# A nanobody on the strands and acidic loops of SUMO2

The surface covered by this nanobody was a stretch of beta sheet, bordered by acidic loops, on small ubiquitin-related modifier 2 (SUMO2). None of these binders was made or assayed; every structure and binding effect is a prediction.

Target sequence: MNNDHINLKVAGQDGSVVQFKIKRHTPLSKLMKAYCERQGLSMRQIRFRFDGQPINETDTPAQLEMEDEDTIDVFQQ

Starting nanobody: QVQLQESGGGLVQPGGSLRLSCAASGSSFSLANLGWYRQPPGKQREWVATINKKGKIRYADSVKGRFAISRDNAKNTVYLQMNDLKPEDTAVYYCNALVGLRRSWGQGTQVTVSS

In silico complex, binder last:
Amino acid sequence: MNNDHINLKVAGQDGSVVQFKIKRHTPLSKLMKAYCERQGLSMRQIRFRFDGQPINETDTPAQLEMEDEDTIDVFQQ
Amino acid sequence: QVQLQESGGGLVQPGGSLRLSCAASGSSFSLANLGWYRQPPGKQREWVATINKKGKIRYADSVKGRFAISRDNAKNTVYLQMNDLKPEDTAVYYCNALVGLRRSWGQGTQVTVSS
Repeated sequence: MNNDHINLKVAGQDGSVVQFKIKRHTPLSKLMKAYCERQGLSMRQIRFRFDGQPINETDTPAQLEMEDEDTIDVFQQ
Repeated sequence: QVQLQESGGGLVQPGGSLRLSCAASGSSFSLANLGWYRQPPGKQREWVATINKKGKIRYADSVKGRFAISRDNAKNTVYLQMNDLKPEDTAVYYCNALVGLRRSWGQGTQVTVSS
């Protein structure tokens, strides 16, 4: 398995978790869009946070210093 | 699946301290990323601190330097030491465990900081 990928867990407040495998330099907008498509949600309805901070569309796992198995929280708008 | 029970909440004066405990049952505690969240009155639940299964710790900016998270895998327990408490810290505090593709929550423990 390629060492430039990490596994991230996108966790809702209802206890649900969806795992994504993503390259460290790929914009997290790809993950956020994929999450919304899988869950049947609109990007306008929810917010993604890492360590309590909003995730911007151009942020990458490398820029936010994410590690394997890190959690992204999803909250209602 | 992990089952969680918080304890240690209560009424405390500003500047005071409390230690929250969260006892876990189930076979997966050492594999869990553990955390504390809180829900202030009338607000959404917010992240406070995380300690992952490798022992890496992160804090919300609002609690850095005042709160300390720790875990004791032998006792299946995660702790939150809260020092220099402020009225803004008033909330229901929830323990959180994430193992595999499931996040578990405790029932919560009330912390009230008031003079």

Numbering runs sequentially along each chain, without an antibody scheme. The nanobody's third binding loop, CDR3, lay across the target strands bearing Lys9, Ala11 and Val17. CDR1 and CDR2 faced the target's Asp51, Glu67 and Glu69, with framework residues adding contacts. Each variant was built from and compared with the working design, meaning the best one so far.

## CDR3 and the target's strands

Changing Arg103 to Asn in CDR3 brought a large predicted loss. The arginine had rested against target Ala11 and Gly15, hydrogen-bonded to the backbones of Gly12 and Gly15, and formed a salt bridge with Asp73. Asparagine only leaned on target Gly15 and Val17, and the binder's Trp105 lost its hydrogen bond to target Gln13. A short, neutral side chain probably could not replace arginine's reach and charged tip.

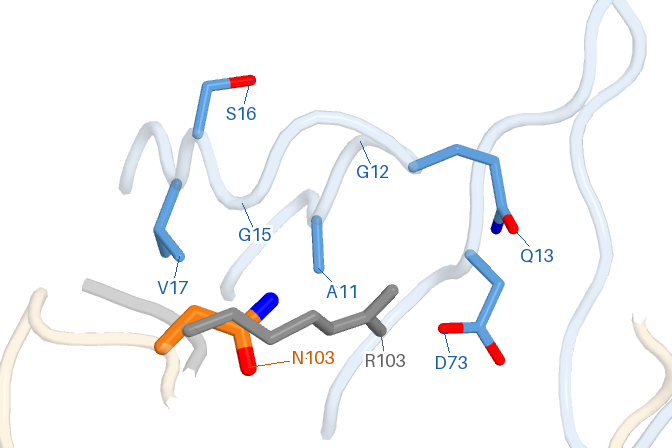
Arg103 to Asn, with the old side chain gray, the new one orange, and target residues including Gly12, Gly15 and Asp73 blue. The close-ups each come from a single predicted structure, whose polar contacts are dashed; the text counts only contacts that most of the models share.

Leu98 to Val, also in CDR3, was computed to be favorable and entered the working design. Leucine had pressed against target Lys9 and Val17, whereas valine only grazed Lys9 and Thr71. Binder Arg103 gained a hydrogen bond to the backbone of target Ala11, while framework Gln44 lost one to target Gln76. Valine branches at its beta carbon, next to the backbone, and this shape may have helped the loop settle despite its lighter contact.

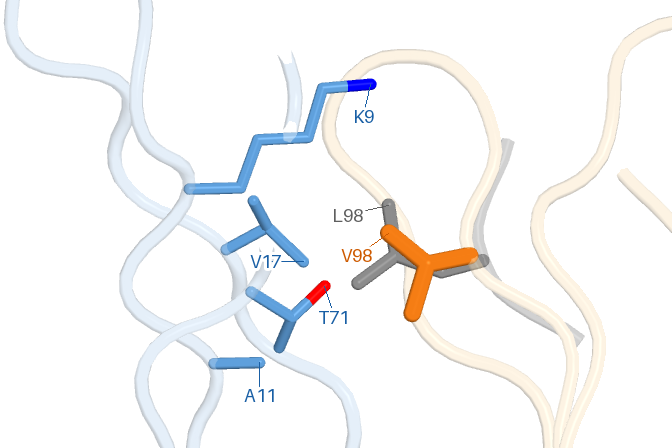
Leu98 to Val beside target Lys9, Ala11, Val17 and Thr71.

Combining Lys56 to His in CDR2 with Arg103 to Tyr was computed to be strongly unfavorable. Salt bridges to target Glu67 and Asp73, respectively, became hydrogen bonds, and binder Asn52 added a bond to Glu67. Removing positive charge opposite these acids was the likely cost, though neither mutation's share could be isolated.

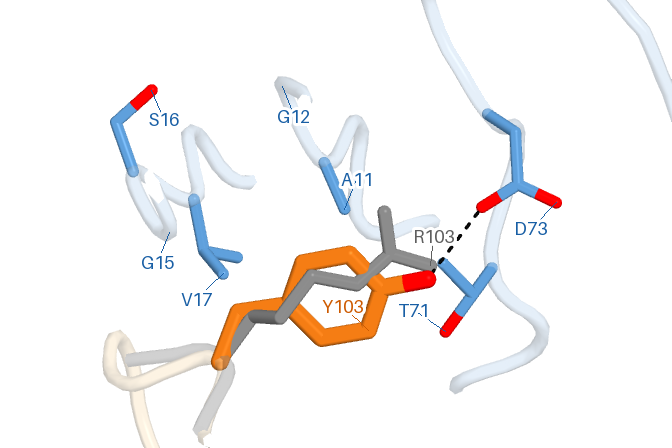
Arg103 to Tyr among target Ala11, Gly15, Val17 and Asp73.

Gly100 to Ala in CDR3, together with Arg103 to Ser, gave a large predicted loss. Alanine preserved the backbone hydrogen bond to target Lys9. Serine held on to target Gly15 but gave up Ala11, Gly12 and Asp73, making it the likelier cause.

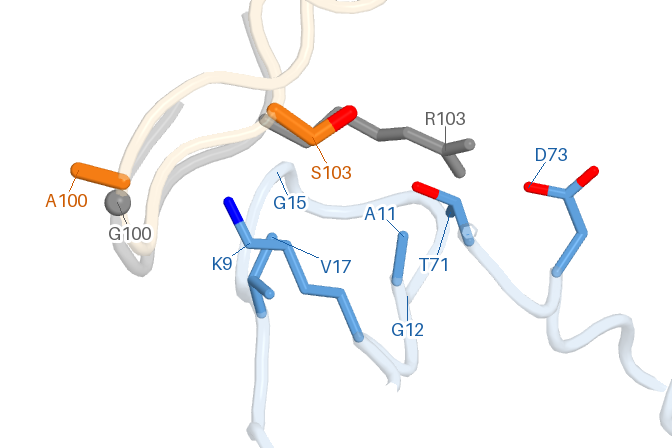
Gly100 to Ala and Arg103 to Ser, with target Lys9, Gly15 and Asp73.

## CDR1, CDR2 and the acidic loops

Asn33 to Asp in CDR1 and Arg58 to Lys in CDR2 together gave a predicted gain, and both were carried forward. Position 33 lost its hydrogen bond to the backbone of target Glu69. Arginine had bridged target Asp51 and Asp70, while lysine lay against Asp51 and kept only that salt bridge. Binder Gln44 recovered its bond to target Gln76, and binder Lys53 came near the like-charged target Lys9. These mixed changes did not clearly explain the gain, and neither mutation could be credited alone.

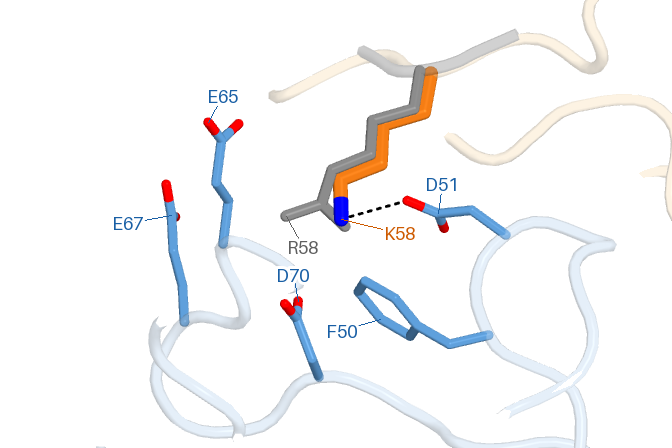
Arg58 to Lys near target Phe50, Asp51 and Asp70.

Lys53 to Leu in CDR2 was computed to be unfavorable. The mutation removed the like-charge encounter with target Lys9, but also a salt bridge to Glu69. Leucine found no lasting partner, and binder Gln44 came away from target Phe75. The lysine's attraction apparently outweighed its repulsion.

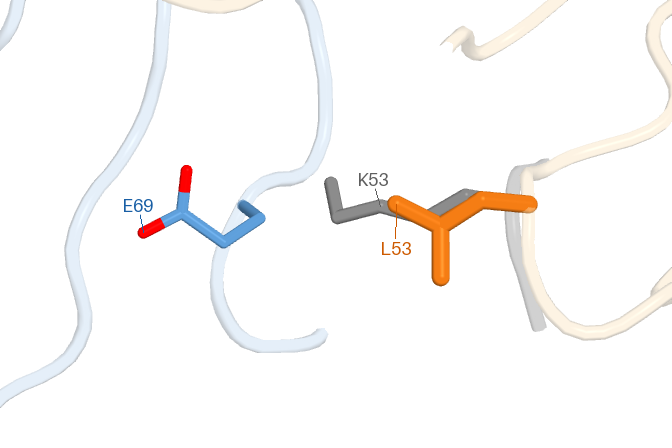
Lys53 to Leu, shown with target Glu69.

## Across the loops and the sheet

Pairing Lys56 to Thr with Arg103 to Ile produced a large predicted loss. Threonine scarcely reached target Glu67, and isoleucine sat on Gly15 and Val17 without arginine's hydrogen bonds. Both positions lost their salt bridges, for which nonpolar contact seemed a poor exchange.

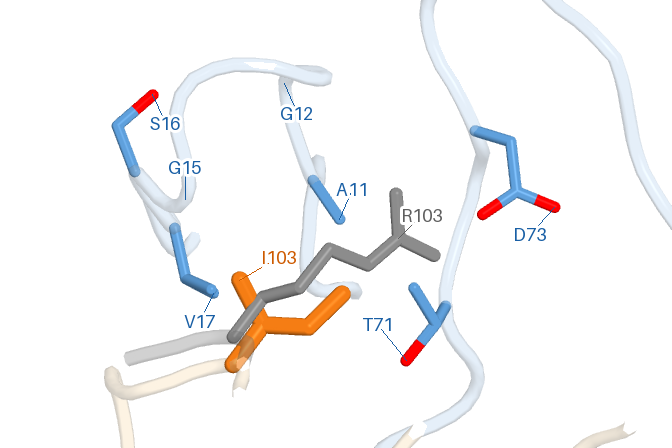
Arg103 to Ile with target Gly15, Val17 and Asp73.

Val98 to Ile with Arg103 to Ser was computed to be highly unfavorable. Isoleucine added only glancing contact with target Ala11 and Val17. Serine again lacked the links to target Ala11, Gly12 and Asp73, which was probably the more important change.

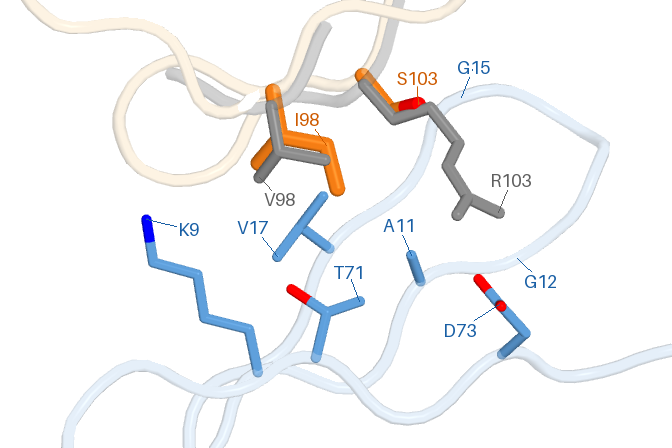
Val98 to Ile and Arg103 to Ser near target Ala11, Gly15, Thr71 and Asp73.

For Lys58 to Asn plus Val98 to Gln, the predicted loss was large. No reliable binding arrangement emerged, so the new contacts were unknown. Removing the charge that had paired with target Asp51 could have hurt, as could placing a longer, polar side chain over the sheet.

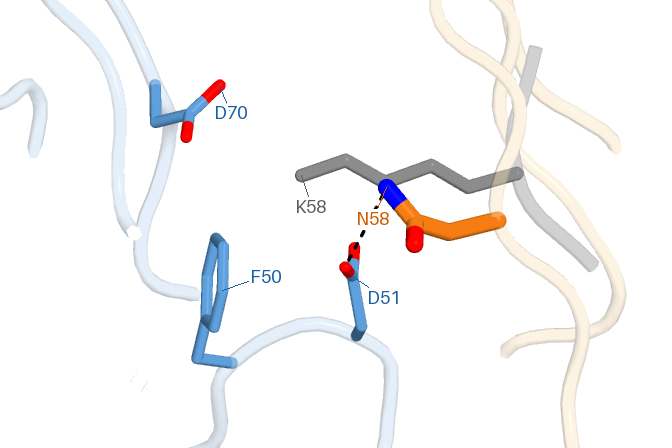
Lys58 to Asn with target Phe50, Asp51 and Asp70.

Returning Val98 to Leu while changing Arg103 to Ile led to a steep predicted loss. Leucine regained contact with target Val17, but isoleucine lacked the Asp73 salt bridge and the backbone bonds. Binder Lys53 also lost its bridge to target Glu69. Given the earlier single mutations at these positions, both changes plausibly contributed.

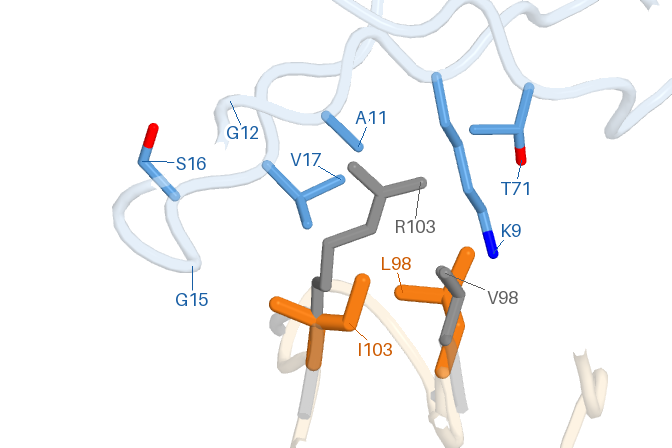
Val98 to Leu and Arg103 to Ile beside target Lys9, Gly15 and Val17.

## The CDR3 tip and its flanks

Leu101 to Trp in CDR3, combined with Arg103 to Lys, was computed to be very unfavorable. Leucine had covered target Val17 and Gln19, but the variant could not be placed with confidence. Tryptophan may have been too bulky, or lysine may have lacked the hydrogen-bonding range of arginine's guanidinium group. Keeping the positive charge was not enough in this pairing.

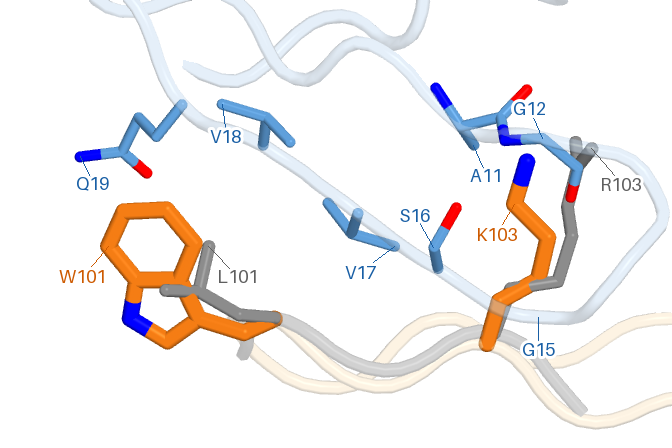
Leu101 to Trp and Arg103 to Lys, laid onto the earlier design's pose, with target Gly15, Val17 and Gln19.

Leu101 to Ile and its neighbor Arg102 to Tyr together gave a predicted loss. Isoleucine retained target Gln19 but let go of Val17, while tyrosine, like the arginine, only brushed Gly15 and Val17. The salt bridge between binder Lys53 and target Glu69 also disappeared. Either lost contact might have accounted for the result.

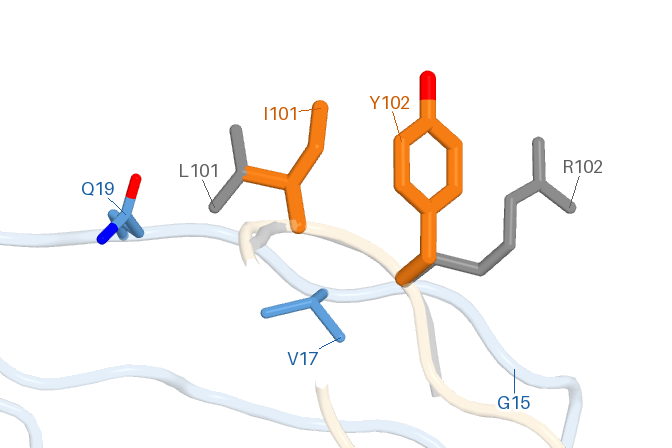
Leu101 to Ile and Arg102 to Tyr with target Gly15, Val17 and Gln19.

Val98 to Ile alone was computed to be neutral, so valine stayed. Isoleucine sat more firmly on target Thr71, while binder Gln44 lost contact with target Phe75. The position seemed to accept either beta-branched residue, which pointed to serine as the problem when this mutation had accompanied Arg103 to Ser.

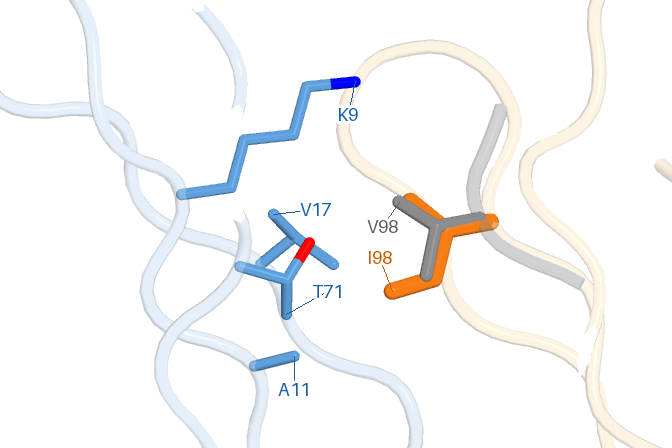
Val98 to Ile among target Lys9, Ala11, Val17 and Thr71.

Arg102 to Val left predicted binding essentially unchanged and was not kept. Both side chains merely skimmed target Gly15 and Val17. Unlike its neighbor at 103, this arginine had no salt bridge with the target to lose.

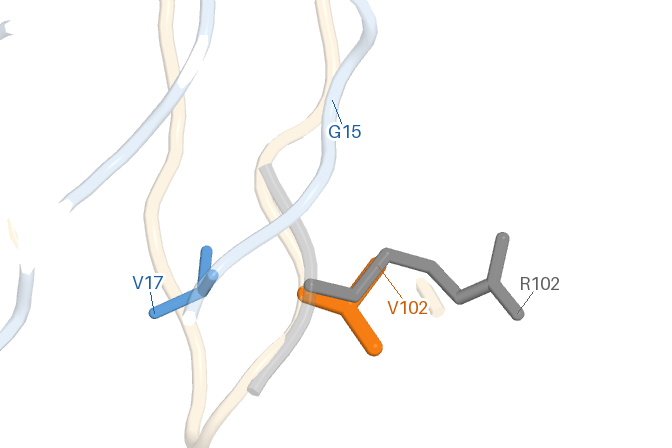
Arg102 to Val near target Gly15 and Val17.

Changing Gly100 to Ile caused a large predicted loss. The backbone hydrogen bond to target Lys9 vanished, and binder Leu101 lifted off target Val17. Binder Asp33 gained a salt bridge to Lys9 and binder Val98 moved against it, but these did not compensate. A bulky, branched residue probably distorted a turn that glycine adopted easily.

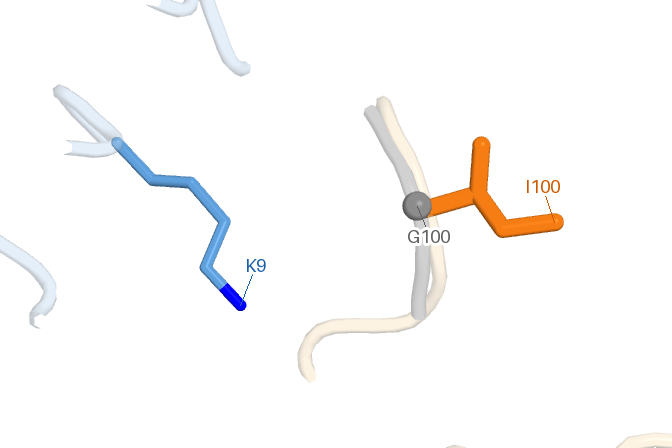
Gly100 to Ile beside target Lys9.

Gly100 to His with Leu101 to Asp was computed to be strongly unfavorable. The modelling gave no dependable complex from which to read contacts. Added bulk at the turn and a charge in place of the leucine covering target Val17 were both plausible causes.

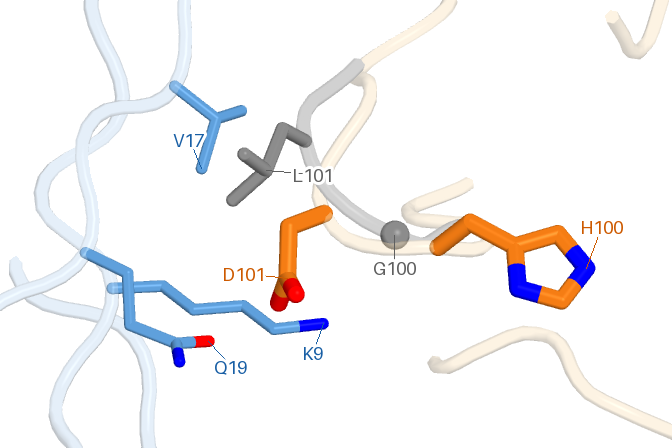
Gly100 to His and Leu101 to Asp, overlaid on the earlier design's pose, with target Lys9, Val17 and Gln19.

## Opposite target Asp51 and Asp73

Lys58 to Thr together with Arg103 to Leu brought a large predicted loss. The original residues had formed salt bridges with target Asp51 and Asp73, respectively, and both replacements were uncharged. That may have explained the result, although the variant's placement was too uncertain to tell.

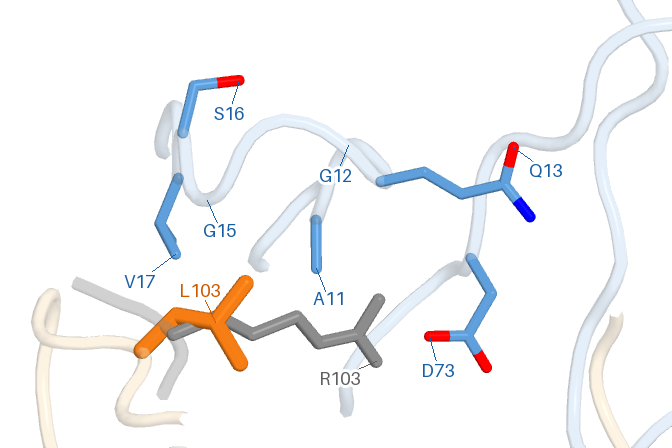
Arg103 to Leu with target Ala11, Gly12, Gly15 and Asp73.

## The whole interface

The best design overall carried Asn33 to Asp, Arg58 to Lys and Leu98 to Val. It showed a large predicted gain over the start, with a confidently modelled interface.

Final nanobody: QVQLQESGGGLVQPGGSLRLSCAASGSSFSLADLGWYRQPPGKQREWVATINKKGKIKYADSVKGRFAISRDNAKNTVYLQMNDLKPEDTAVYYCNAVVGLRRSWGQGTQVTVSS

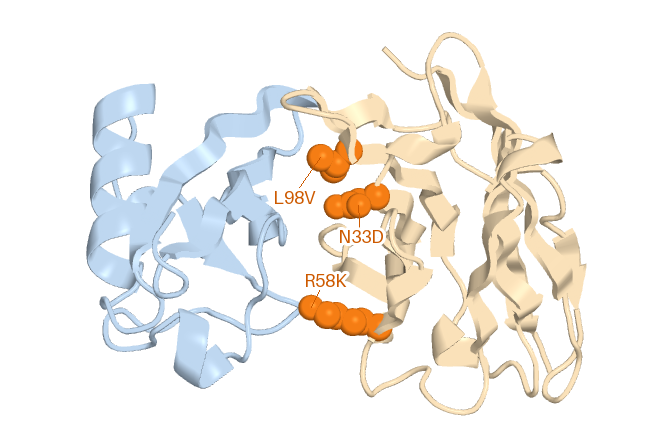
The final complex, with the target pale blue, the binder pale orange, and side chains that differ from the start as orange spheres.

Against this surface, the predictions favored arginine at binder position 103, where it joined target Asp73 to the backbone of Ala11, Gly12 and Gly15. Every variant replacing it fared far worse, although only asparagine was tried alone. Elsewhere in CDR3 they favored glycine at 100, leucine at 101 over target Val17 and Gln19, and valine or isoleucine at 98, while position 102 tolerated valine.

In CDR2, the favored design set lysines at 53, 56 and 58 against target Glu69, Glu67 and Asp51, respectively; binder Lys58 and Asp33 were supported only as a pair. Framework Tyr37, Gln44, Trp47 and Trp105 also made contacts but were never varied. The predictions argued against removing positive charges that faced the target's acids, putting bulk at position 100, and trading Arg103's polar network for nonpolar contact.